# Designing a minibinder for a DUF1273 protein

Our target is a DUF1273 domain-containing protein from a Clostridiales bacterium, possibly just one domain of it: MKTCCFIGHRNVEGTPELRERLKDVVRRLITEKGVSRFLFGSKSLFDDLCHEVVTKLREEYPQIRRVYVRTYYTELGEQYTKYLLKSYEDTYLPEGVEKAGRAAYVERNQEMIKASEYCVFYYDENYKPKERKYSRRNLTYYQPKSGTEVAYEYAKRKGKEIINLKVGECELKS

We start from this 77-residue minibinder: NEESPEEKDKLMDIKLKVFFYFESGYVLQLIKLGREVAQDIAKADGASEKFKKALKKLLKEVKEARDIVLEEKKKLQ

The predicted pose of the binder on its target:
């Protein structure tokens, strides 16, 4: 049983072309690589697109599981779990993620990558986050890495198989 | 002055949606939910005072969640 996660920029244009490429990649992950477990984060249109595609593919491959990986604790407890299970087969909050503050999404993405053999990205290497030169303590220009870039570098460092849908042709390695 | 079972279910549904849309970053859904909750407040003529107060508190939470997510989007542009 193999696992795939999805990570991408918050703003992604879900063109018919991108949707079809994603569908082809996911179908090949299921049929050729034996992937049956798909991890979803939150806070991006790419995650929405991926959830929609995987949900439709469950009609052909009912064995695949959609897993929502949470970022924050909530006192709503099992009621929130029950709510999520309307659209996912499983959900969990990785230990320690919510206590990372601003880094919570970074840590959540890293936990998803660690749990996966395959990482499907929508990552533009030319993407630059909003300028931060006036960050109150620093009068010089500062351009931070995006959350997607941090995740991509982590996945490379961990030796995961990466499929980046932004870079045109996306081949699964045999 | 207790909320009816239907009123409790409604409040819980709103709470679940606020948290999910916040965690997911769904700004448009937070805006839509805020409008829906405001309409519920306007239609609550015969409802318990506890329910009306809870709806008003939830509307504030929806607006706060919306503002936080909008600010986060500005940081990513």

The site is rich in tyrosines. The target presents Y68 on a strand, R70, T71, Y72 and T74 on a loop, and Y80, Y83 and L84 on a helix, with K43 and D48 to one side. The binder's first helix lays L16, F19 and F20 against this surface and sets E23 among its polar groups.

Every structure and outcome here is computed, with no affinity measured. Each trial edits the best design so far, which we call the parent, and is compared with it.

## 1. F20W

F20W ranks far worse. In the parent, F20 on the first helix rests against the target's Y68, Y80, Y83 and L84. Tryptophan leaves no reliable model of the complex. It is aromatic too, so the likely difficulty is fitting its larger double ring.

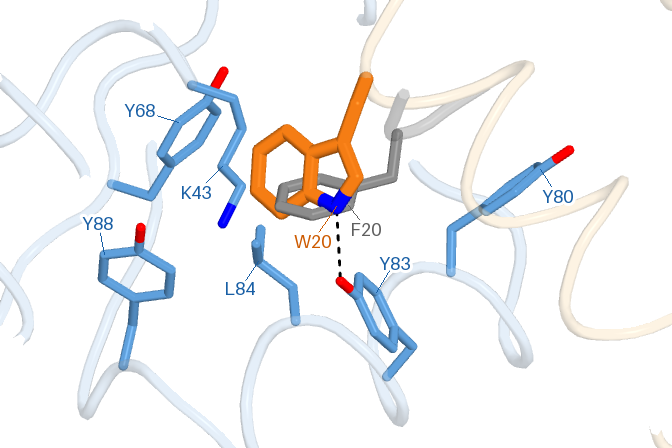
F20W beside target Y68, Y80, Y83 and L84, with the old side chain gray, the new one orange and target residues blue. In every panel, a dashed line is a polar contact in that particular model; the text goes by what most predictions agree on, which may be fewer bonds.

## 2. K17I, E23Y, G25Q, Q77W

Together these edits are predicted to bind far more weakly, and the binder's placement becomes uncertain. Three of the replaced residues only graze the target. E23, however, hydrogen-bonds to the target's Y68 and Y80 and to the backbone of T71 and Y72. Losing that carboxylate is our main suspect, though the edits cannot be separated.

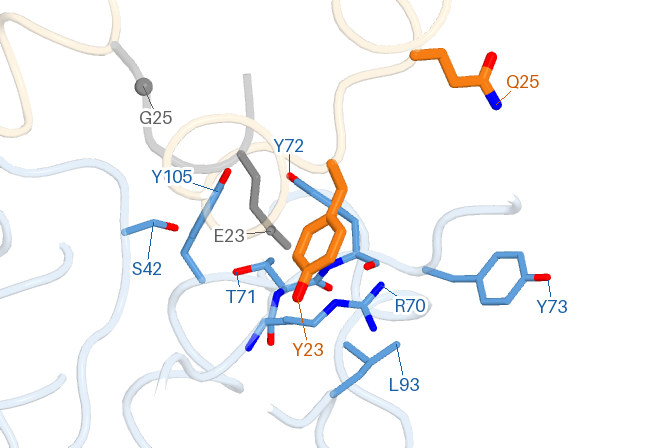
E23Y and G25Q laid onto the parent's pose, near target R70, T71 and Y72.

## 3. F20R

With F20R, computed binding drops sharply and no convincing pose remains. Arginine puts a flexible, charged side chain where a ring lay among the target's tyrosines and L84. That patch probably compensates poorly for burying a charge.

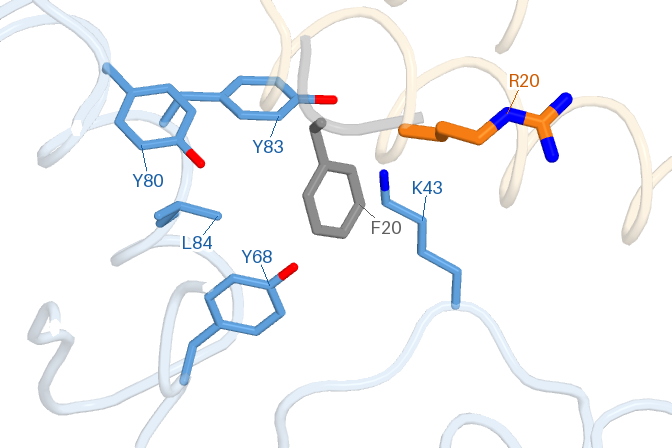
F20R near target K43, Y68, Y80, Y83 and L84.

## 4. K17P, E23M, G25K, L76I

This set ranks far worse, with no dependable pose. The binder's K17, G25 and L76 had little contact to lose. But methionine cannot reproduce E23's hydrogen bonds, and proline at 17 could disrupt the contacting helix. Either might be enough.

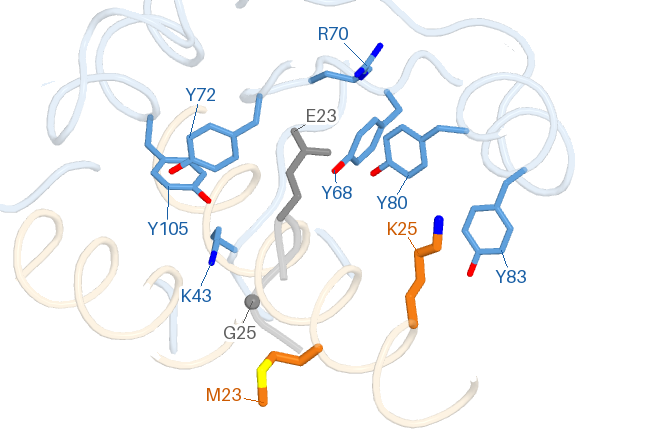
E23M and G25K laid onto the parent's pose, near target K43, Y68, R70 and Y80.

## 5. L16E, F19E, S24I, L76V

The combination is computed to be strongly unfavorable, and the complex cannot be modelled with confidence. Binder L16 lay against the target's L76, Q79, Y80 and Y83, and F19 against Y72, T74 and Y80. Glutamates plausibly spoil this nonpolar face. Isoleucine might also disturb the backbone hydrogen bond from S24 to target K43, while the binder's L76 was peripheral.

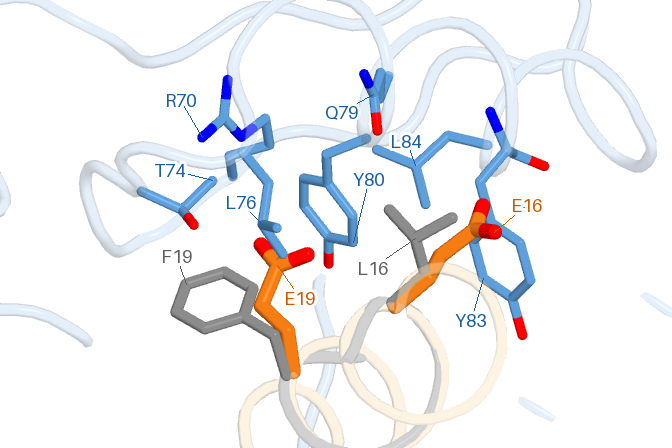
L16E and F19E laid onto the parent's pose, near target T74, L76, Y80 and Y83.

## 6. F19L

F19L is predicted to bind more tightly. Leucine keeps the contacts with target T74 and Y80 but gives up Y72. Nearby, binder E23 gains a backbone hydrogen bond to T71 while losing one to Y105, and S24 now meets Y68. Perhaps the smaller side chain lets the helix settle differently. We carry F19L forward.

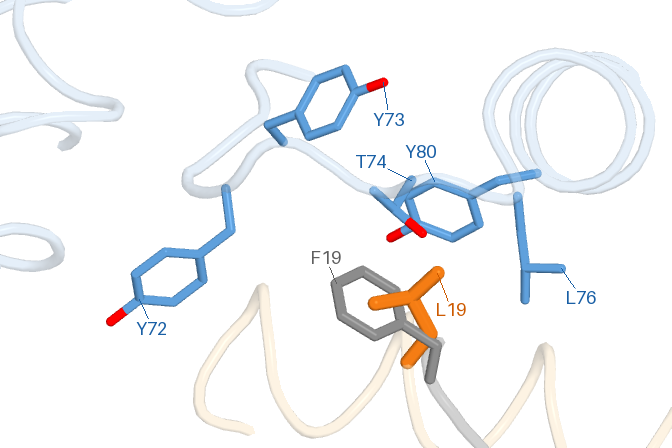
F19L beside target Y72, T74, L76 and Y80.

## 7. E23D

Computed binding goes up with E23D. Aspartate, one carbon shorter, keeps the hydrogen bonds to the target's Y68, Y80 and the T71 and Y72 backbone. The salt bridge to R70 goes, but the binder's backbone gains hydrogen bonds from D23 to R108 and from S24 to Y68. A shorter reach may draw the end of the helix closer. The parent now carries F19L and E23D.

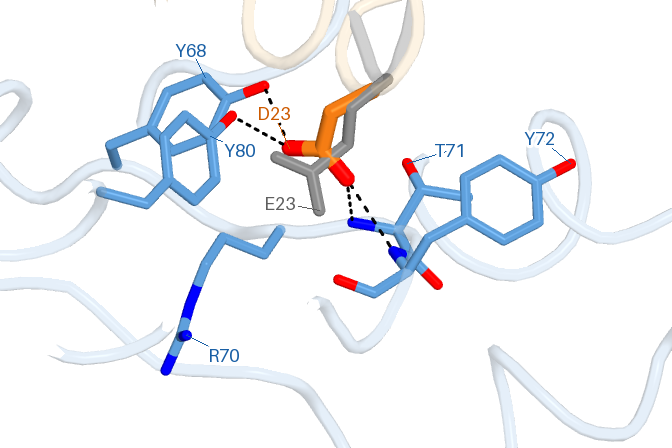
E23D among target Y68, R70, T71, Y72 and Y80.

## 8. K17E, F20L, L28F, E72L

These edits are predicted to bind much worse, and the binder shifts. E17 gains a hydrogen bond to target Y83, but L20 no longer reaches that ring. F28 trades the target's L45 for Y105, and binder L72 lacks the glutamate's contacts with R102 and Y105. The S24 backbone bond to K43 also disappears. The new contacts evidently fail to compensate, although we cannot blame any one edit.

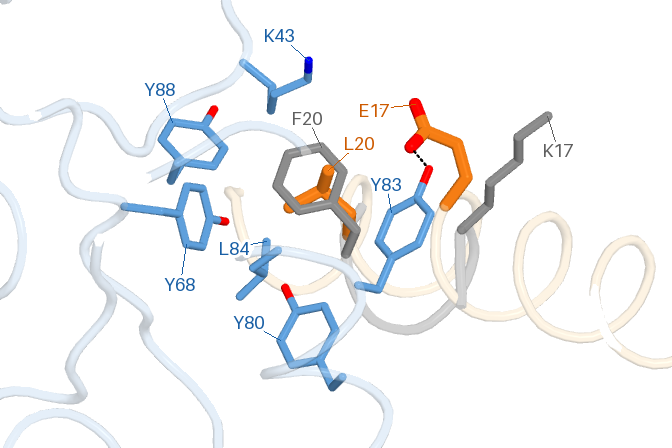
F20L and K17E near target Y68, Y80, Y83 and L84.

## 9. M12F, L16Q, K17E, F20V

This variant ranks far worse and has no trustworthy pose. All four edits sit on the first helix, where M12 touched target Q79 and K17 only brushed Y83. Glutamine makes position 16 polar, and valine removes the ring at 20, so the nonpolar face probably suffers at both.

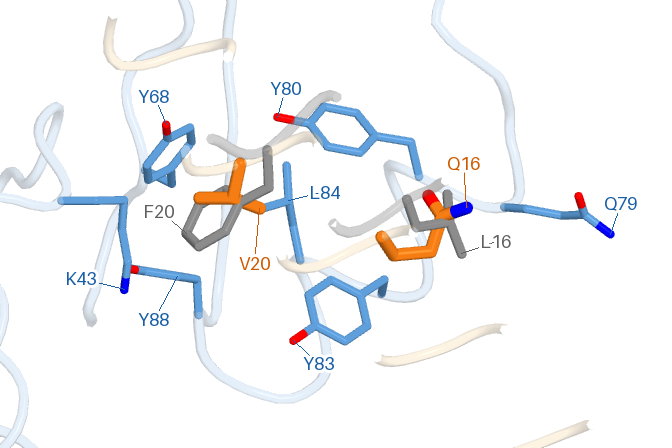
F20V and L16Q near target Y68, Q79, Y80 and Y83.

## 10. E49K

E49K is computed to be strongly unfavorable. Neither side chain at this third-helix position makes lasting contact with the target, yet the pose moves and binder S24 loses its hold on K43 and Y68. The charge reversal may act indirectly, but the local contacts do not explain it.

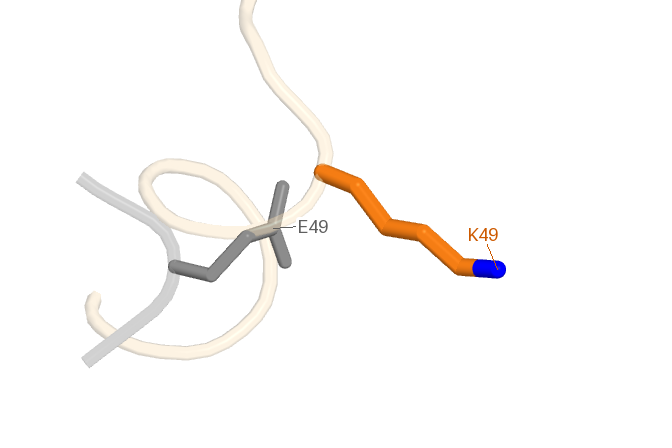
E49K with the parent laid onto the new pose, and no target residue close enough to draw.

## 11. L19V

L19V ranks about the same, so we keep leucine. Valine touches the same target residues, T74, L76 and Y80. This position appears to accept nonpolar side chains of different sizes.

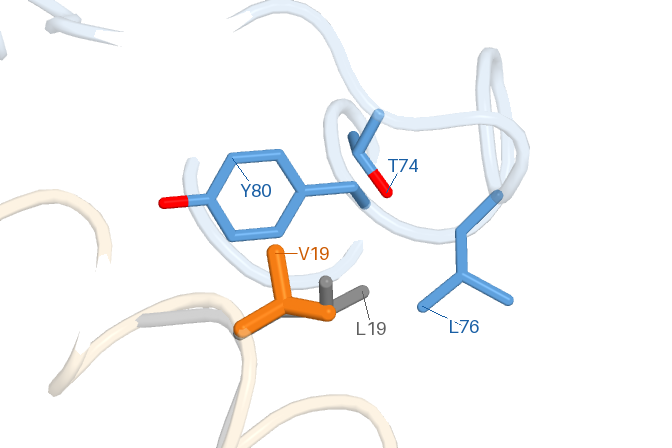
L19V beside target T74, L76 and Y80.

## 12. F22L, D23E, Y26N, K75F

Computed binding falls steeply with this set. L22 still touches target Y72 but loses a backbone bond to Y105, and glutamate at 23 lacks aspartate's bonds to Y68 and R108. N26 gives up the tyrosine's contacts with K43, S44 and D48, while F75 finds no steady partner. Binder S24 loses its backbone bonds too. The damage may be cumulative.

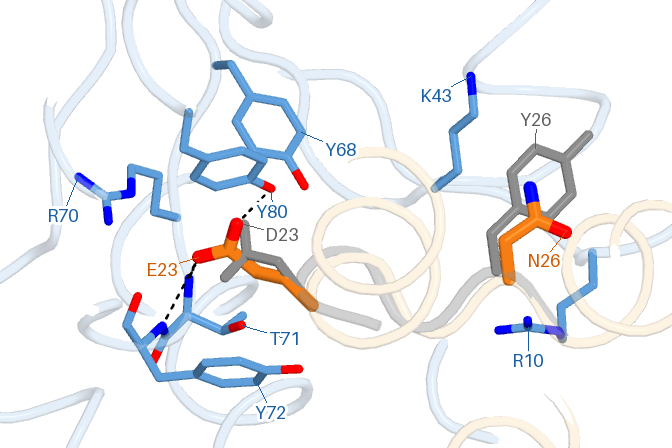
D23E and Y26N near target K43, Y68, R70 and Y80.

## 13. L16Q

L16Q alone is predicted to bind far more weakly, with no credible pose. Leucine lay against the target's Q79, Y80 and Y83. Glutamine is similar in size, which points to polarity as the problem. This edit could by itself account for trial 9.

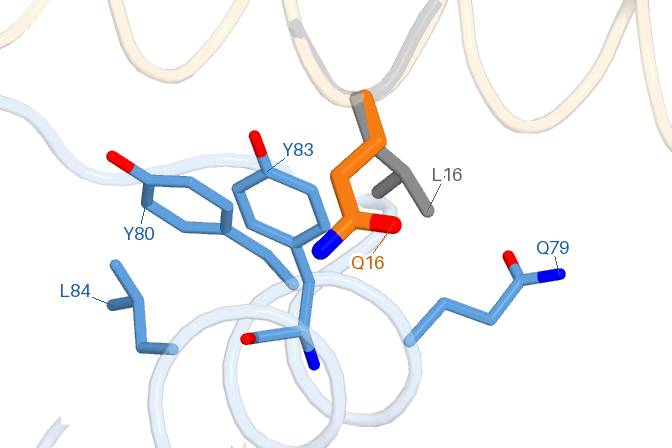
L16Q laid onto the parent's pose, near target Q79, Y80, Y83 and L84.

## 14. D23L

D23L ranks far worse and leaves the placement unresolved. Leucine resembles aspartate in shape but cannot accept hydrogen bonds from the target's Y68, Y80 or loop backbone. Those bonds seem essential, consistent with our suspicions in trials 2 and 4.

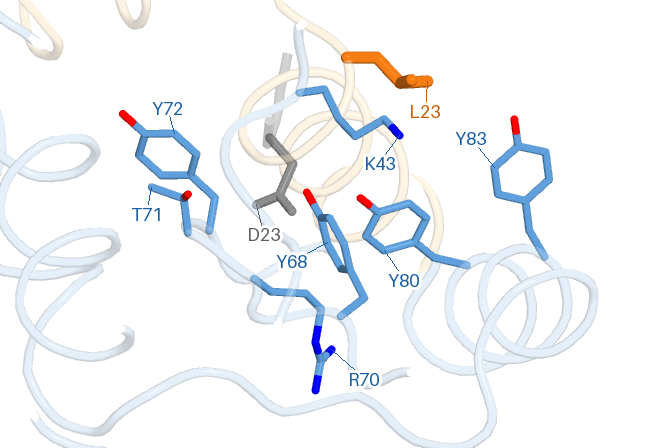
D23L laid onto the parent's pose, among target Y68, R70, T71, Y72 and Y80.

## 15. Y26D

Y26D is predicted to bind worse. In the loop after the first helix, Y26 lay across target K43, S44 and D48, hydrogen-bonding to D48. Aspartate forms a salt bridge with K43 but loses the other two partners, and binder D23 loses its bond to Y68. The ion pair seems a poor trade for tyrosine's reach and surface.

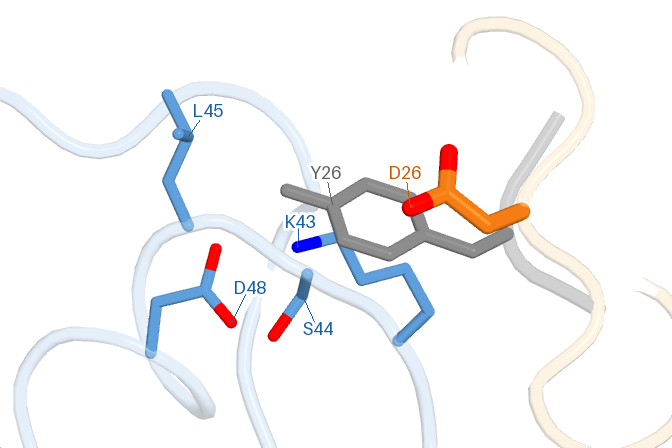
Y26D near target K43, S44, L45 and D48.

## 16. L28I

With L28I, computed binding is essentially unchanged. Both isomers on the second helix touch target L45, so the chemistry barely differs. Binder D23 gains a salt bridge to R108 without any clear benefit, and the parent stays.

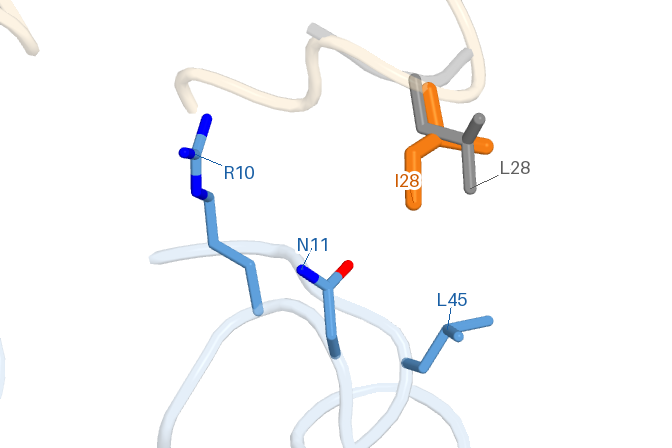
L28I near target R10, N11 and L45.

## 17. S24E

S24E is computed to be highly unfavorable, and no reliable pose emerges. Serine sits against the target's K43 and Y68, bonding to both through its backbone. A nearby lysine might seem to invite glutamate, but this close approach probably leaves too little room for a long, charged side chain.

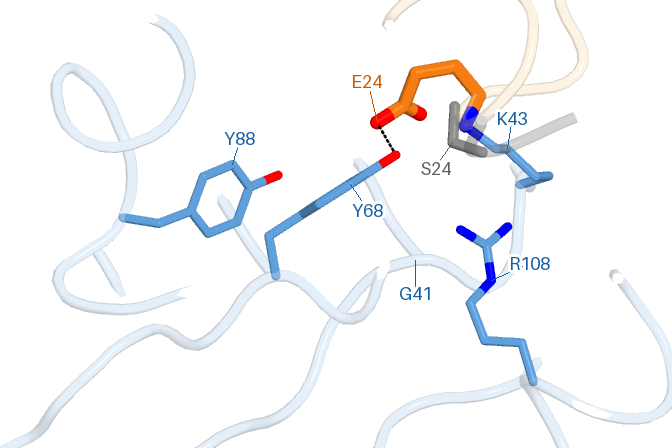
S24E near target G41, K43, Y68 and R108.

## 18. L19F, F20Y, L28P, E64K

This combination is predicted to bind more tightly and is carried forward. F19 recovers contact with target Y72. Y20 keeps a ring against Y68, Y83 and L84 and adds a hydroxyl that bonds to Y88, although both it and binder D23 let go of Y80. P28 leaves L45, and position 64 stays clear of the target. The Y88 bond is an appealing explanation, but no variant isolates it.

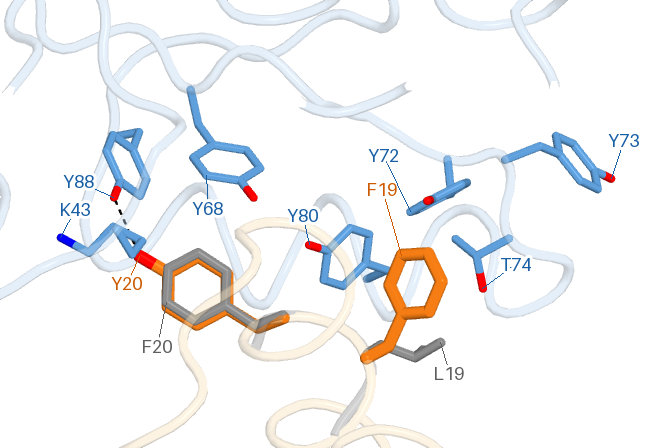
F20Y and L19F near target Y68, Y72, Y80 and Y88.

## What this target wants from a binder

The best design comes from trial 18 and carries F20Y, E23D, L28P and E64K, with F19 restored. It ranks far better than the start, and its interface is modelled with confidence.

Its sequence is: NEESPEEKDKLMDIKLKVFYYFDSGYVPQLIKLGREVAQDIAKADGASEKFKKALKKLLKEVKKARDIVLEEKKKLQ

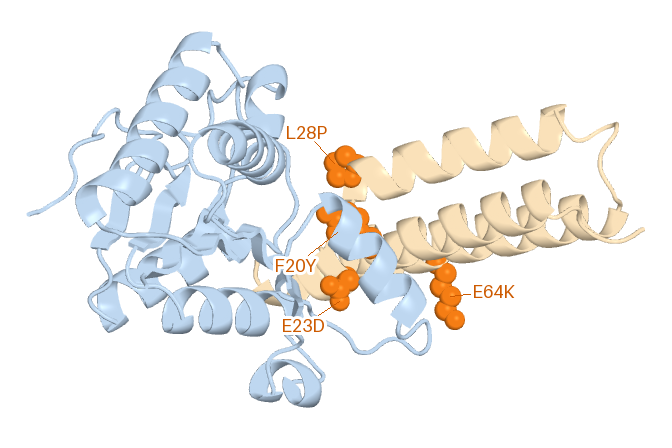
The final complex, with the target pale blue, the binder pale orange and side chains that differ from the start as orange spheres.

The predictions favor a helix with a nonpolar face against the target's tyrosines. On the binder, that means leucine at 16, a hydrophobic residue of adaptable size at 19, and a single aromatic ring at 20, where tyrosine can reach target Y88.

At the end of that helix, they favor a carboxylate at 23, preferably aspartate, to bond with target Y68 and the T71 and Y72 backbone. A small serine at 24 suits the close approach to K43, and tyrosine at 26 reaches D48. The binder's third helix adds contacts around target R102 to V106, though none is tested alone.

The predictions discourage glutamine at 16, tryptophan or arginine at 20, a nonpolar residue at 23, and an acid at 24 or 26. A new salt bridge does not guarantee better computed binding, and E49K warns that a charge reversal can be costly even away from the interface.